# Side-chain swaps in a nanobody against Marinobacter ribonuclease HII

The target was ribonuclease HII from Marinobacter, possibly a single domain of it: MVDRSASLSWNAPTDRENGDDLSPYDLERYVIRYGTDRNNLDKQVQVDNVGGLETMSYDVENLSAGTWYFTIQVEDVDGLMSAPSAPVSKTI

The starting binder was a 116-residue nanobody: QLQLVESGGGLVQAGGSMRLSCAASGTFDELKMGWHRQAPGKQRELVAKILEGYIYYDDSVKGRFTISRDNTKNTVYLQMNSLKVEDTAVYYCAAETQGGLQIWYWGQGTQVTVSS

The site lay on target strands around Ser7–Trp10, Phe70–Ile72 and Val88–Lys90, which the binder met with residues 101–105 of its third complementarity-determining region (CDR3). Numbering is sequential along each chain and follows no antibody scheme. All structures and outcomes were predicted computationally and have not been tested experimentally.

## 1. p.Gln102Thr

The binder was changed by p.Gln102Thr, with essentially no net effect on predicted binding. Threonine kept the backbone hydrogen bond to target Ser9 but lost glutamine's additional bond to that residue. Binder Gln1 gained a bond to the backbone of target Asp3, which may have compensated. The starting design remained the running best.

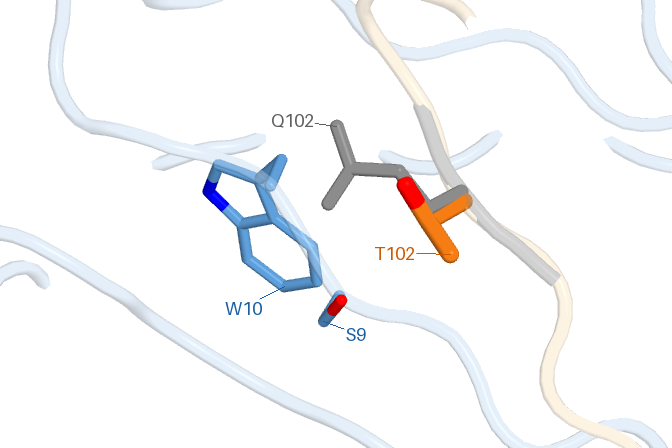
The p.Gln102Thr swap, with the old side chain gray, the new one orange, and target Ser9 and Trp10 blue. Each close-up shows one of several predicted models, with close polar atoms joined by dashes; some don't hold up in repeat predictions, and the text doesn't count them.

## 2. p.Tyr105Asp

Under p.Tyr105Asp, the modelled interaction was disfavoured. Tyrosine had rested against target Lys90, whereas the mutant could not be placed reliably. Although aspartate can pair with lysine, the result suggested that a broad ring mattered more here than an opposite charge.

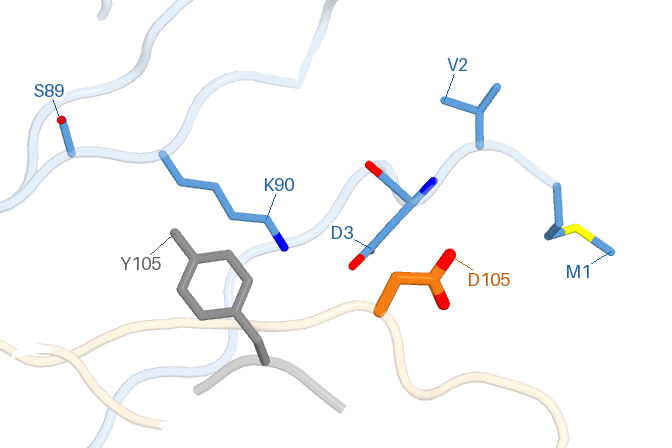
The p.Tyr105Asp mutant laid onto the earlier pose, with target residues including Ser89 and Lys90.

## 3. p.Leu101Phe

Following p.Leu101Phe, the complex showed impaired predicted binding. Leucine had nestled among target Leu8, Trp10, Phe70, Thr71, Ile72 and Val88, a largely hydrophobic pocket. No dependable arrangement emerged with phenylalanine, which is also hydrophobic but was perhaps too bulky or rigid.

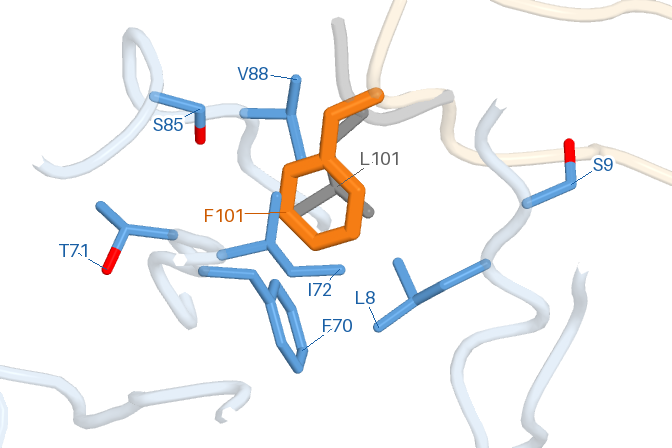
The p.Leu101Phe swap among target residues including Leu8, Phe70, Ile72 and Val88.

## 4. p.Leu101Met

With p.Leu101Met, the binder was expected to bind about as tightly as the running best. Methionine reached all of leucine's target partners except Val88, and binder Gln1 gained contact with target Thr91. A flexible, nonpolar chain apparently suited the pocket, but leucine was retained.

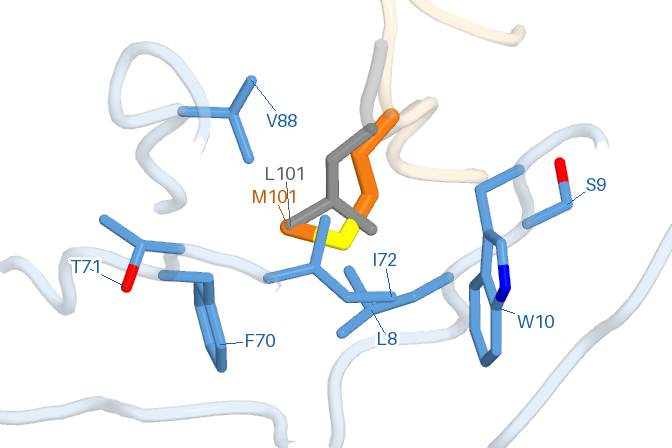
The p.Leu101Met swap among target residues including Leu8, Trp10, Phe70 and Val88.

## 5. p.Trp104Leu

The computed verdict on p.Trp104Leu was detrimental. Tryptophan had lain against target Ser7, shared a backbone hydrogen bond with it, and bonded to target Ser9. The mutant's placement was uncertain, possibly because leucine lacks the flat surface and hydrogen-bond donor of the indole ring.

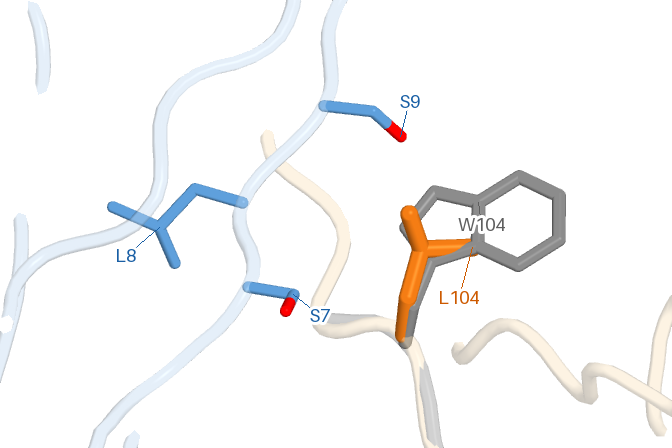
The p.Trp104Leu swap beside target Ser7, Leu8 and Ser9.

## 6. p.Tyr105Trp

Changing the binder by p.Tyr105Trp enhanced predicted binding. Both rings lay against target Lys90, so no new partner explained the gain. The larger indole may have covered more of the lysine's hydrocarbon stem, consistent with aspartate's poor showing. This mutant became the running best.

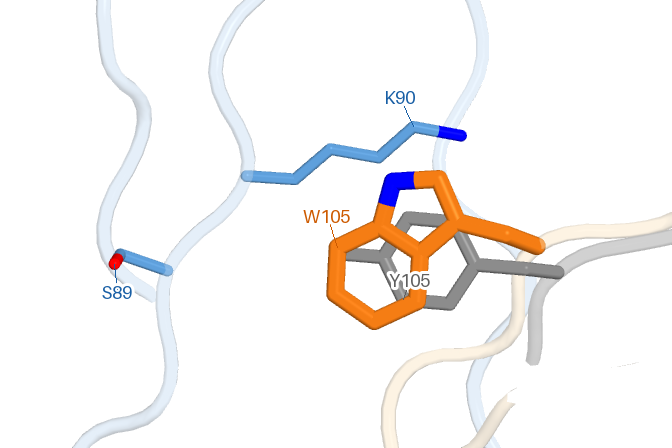
The p.Tyr105Trp swap beside target Ser89 and Lys90.

## 7. p.Trp104Val

Under p.Trp104Val, the interaction was predicted to be disfavoured. Valine preserved the backbone bond and packing with target Ser7 but lost the bond to target Ser9. Binder Gln102 also exchanged its side-chain bond to that serine for simple contact. Weaker anchoring there may have accounted for the decline.

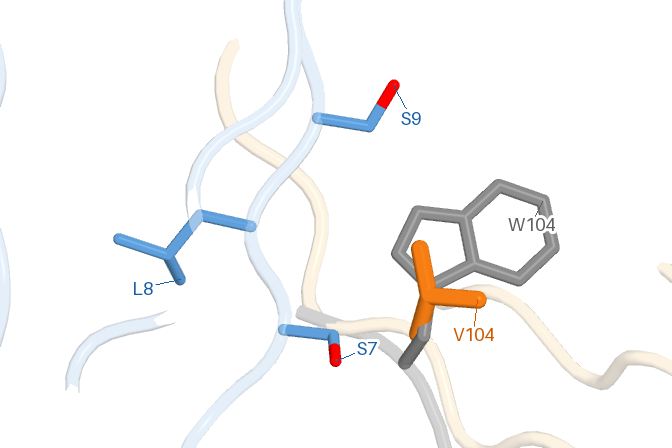
The p.Trp104Val swap with target Ser7, Leu8 and Ser9.

## 8. p.Gly100Pro

Following p.Gly100Pro, the modelled complex showed improved binding. This CDR3 glycine had only grazed target Ser9, Trp10 and Asn11, and proline added merely a glancing contact with Ser85 in a target loop. Such contacts explained little. Proline restricts the backbone, however, and may have steadied the binder next to Leu101. The swap joined Trp105 in the running best.

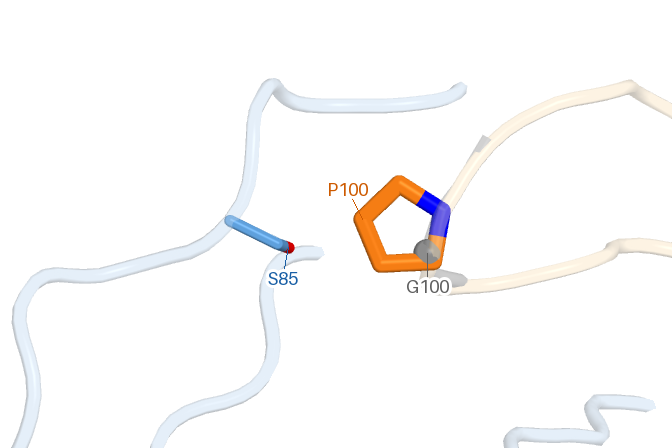
The p.Gly100Pro swap near target Ser85.

## 9. p.Leu101Asn

With p.Leu101Asn, the binder was expected to bind far less tightly. In the running best, leucine touched target Trp10, Phe70, Thr71, Ile72 and Val88, while the mutant had no convincing fit. Asparagine is close to leucine in size, so the likely cost was burying a polar amide among nonpolar groups.

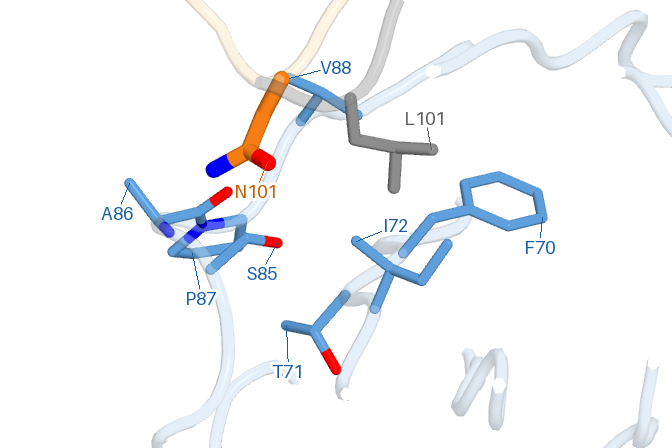
The p.Leu101Asn mutant overlaid on the earlier pose, with target residues including Phe70, Ile72 and Val88.

## 10. p.Leu101Lys

The p.Leu101Lys swap was computed to be strongly detrimental. Leucine's pocket contacts gave way to a poorly defined complex. Lysine is long and flexible like the tolerated methionine, which pointed to its charged tip as the probable liability.

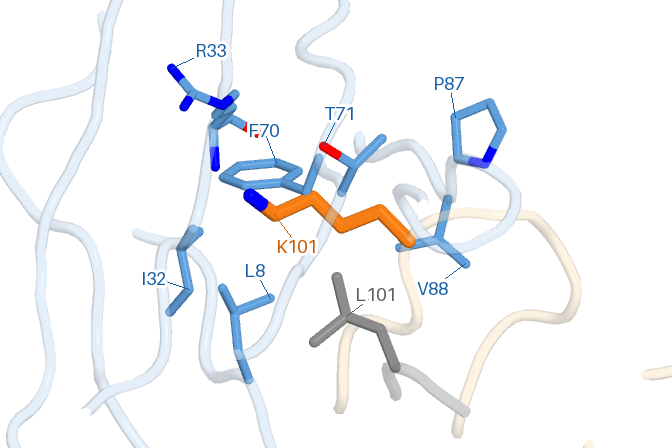
The p.Leu101Lys mutant laid onto the earlier pose, with target residues including Leu8, Arg33, Phe70 and Val88.

## 11. p.Trp105Tyr

The binder was changed by p.Trp105Tyr, and predicted binding was impaired. Tyrosine still met target Lys90. Elsewhere, binder Leu101 gained contact with target Leu8, while binder Ile103 lost contact with target Phe70. The preference for tryptophan thus held with Pro100 present, and Trp105 stayed.

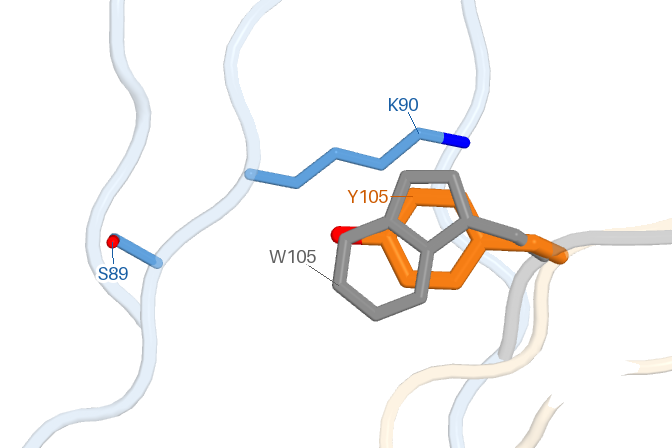
The p.Trp105Tyr swap beside target Ser89 and Lys90.

## 12. p.Gln102Ile

Under p.Gln102Ile, the modelled interaction was favoured. Of glutamine's bonds to target Ser9, isoleucine kept only the backbone one. Binder Thr97 gained contact with target Val88, and binder Leu101 exchanged target Trp10 for Leu8.

Isoleucine's branched side chain suits an extended strand, but threonine is also branched and had brought no gain in the starting design. Greater hydrophobicity, nearby repacking or the intervening swaps may have made the difference. Ile102 was carried into the running best.

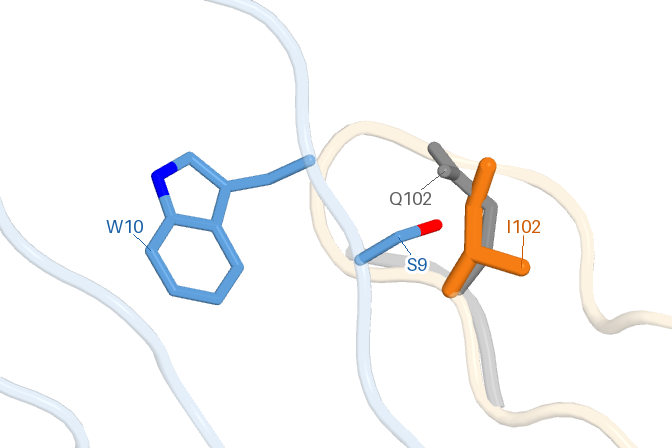
The p.Gln102Ile swap beside target Ser9 and Trp10.

## 13. p.Ile103Thr

Following p.Ile103Thr, the complex showed greatly impaired predicted binding. Isoleucine had bridged target strands through Leu8, Phe70, Val88, Ser89 and Lys90, whereas the mutant's position could not be established. Threonine kept the branching but was probably too small and polar for this surface.

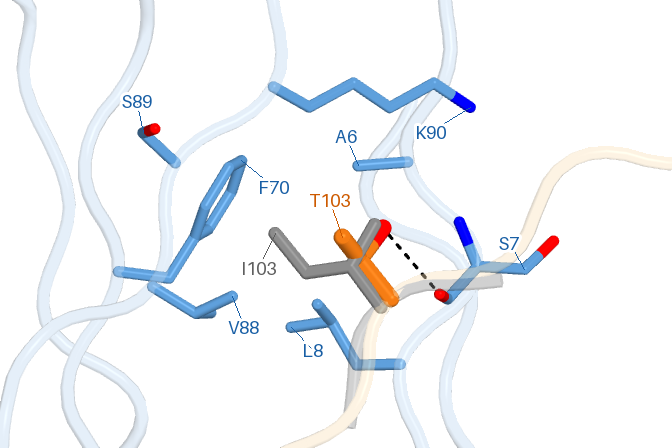
The p.Ile103Thr swap among target residues including Leu8, Phe70, Val88 and Lys90.

## 14. p.Leu101Tyr

With p.Leu101Tyr, the binder was expected to hold the target far less tightly. Leucine had fitted against target Leu8, Phe70, Thr71, Ile72 and Val88, but tyrosine yielded no trustworthy complex. As with phenylalanine, the ring may have crowded the pocket, with the hydroxyl adding a cost of burial.

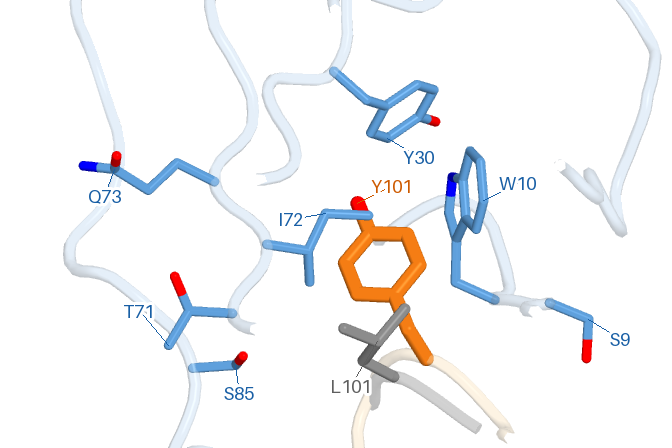
The p.Leu101Tyr mutant overlaid on the earlier pose, with target residues including Trp10, Thr71 and Ile72.

## 15. p.Ile103Leu

The computed effect of p.Ile103Leu was inconsequential. Leucine kept contact with target Leu8, Val88, Ser89 and Lys90, and reached Ala6 in place of Phe70. Hydrophobic bulk seemed to matter more than exact branching. The running best kept isoleucine.

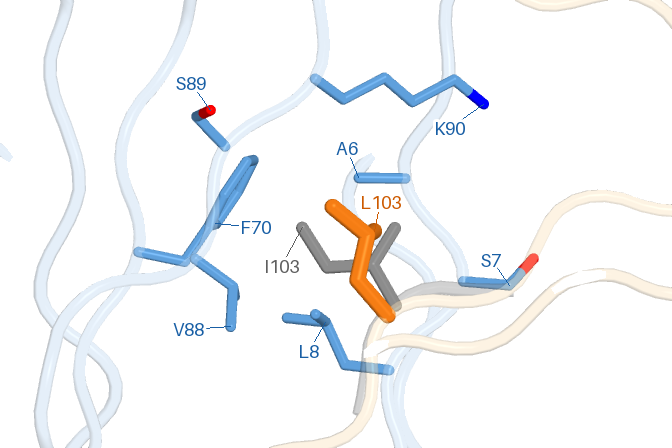
The p.Ile103Leu swap among target residues including Ala6, Leu8, Phe70 and Val88.

## 16. p.Trp104Ser

Changing the binder by p.Trp104Ser impaired predicted binding. Serine held the backbone bond to target Ser7 but lost both the packing against it and the bond to target Ser9. A short polar side chain apparently could not replace the indole's reach and surface, and tryptophan was retained.

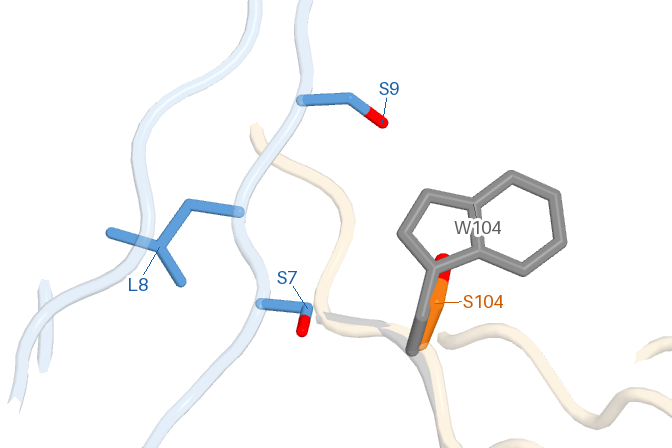
The p.Trp104Ser swap beside target Ser7, Leu8 and Ser9.

## The final design and the target's preferences

The best design overall carried p.Gly100Pro/p.Gln102Ile/p.Tyr105Trp: QLQLVESGGGLVQAGGSMRLSCAASGTFDELKMGWHRQAPGKQRELVAKILEGYIYYDDSVKGRFTISRDNTKNTVYLQMNSLKVEDTAVYYCAAETQGPLIIWWWGQGTQVTVSS

It was predicted to bind far better than the start, although confidence in its modelled interface was only moderate. CDR3 dominated that interface, with an additional contact between framework Gln1 and target Ile92.

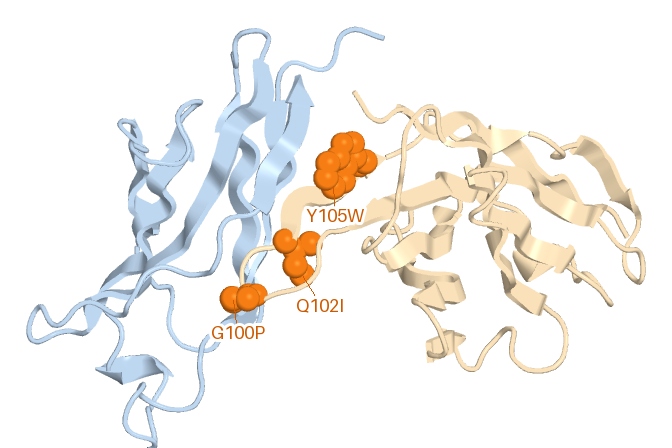
The final complex, with the target pale blue, the binder pale orange and side chains that differ from the start as orange spheres.

The predictions favoured a CDR3 that paired its backbone with target Ser7 and Ser9 while setting nonpolar, non-aromatic side chains against the patch around target Leu8, Phe70 and Val88. Binder position 101 accepted leucine or methionine, and position 103 isoleucine or leucine. Tryptophan was the best residue tried at both 104, where it bonded to target Ser9, and 105, where it lay against target Lys90. Proline at 100 and isoleucine at 102 also helped, possibly by shaping the loop.

The predictions argued most strongly against asparagine, lysine or tyrosine at binder position 101 and threonine at 103. They also disfavoured phenylalanine at 101, smaller side chains at 104 and aspartate at 105.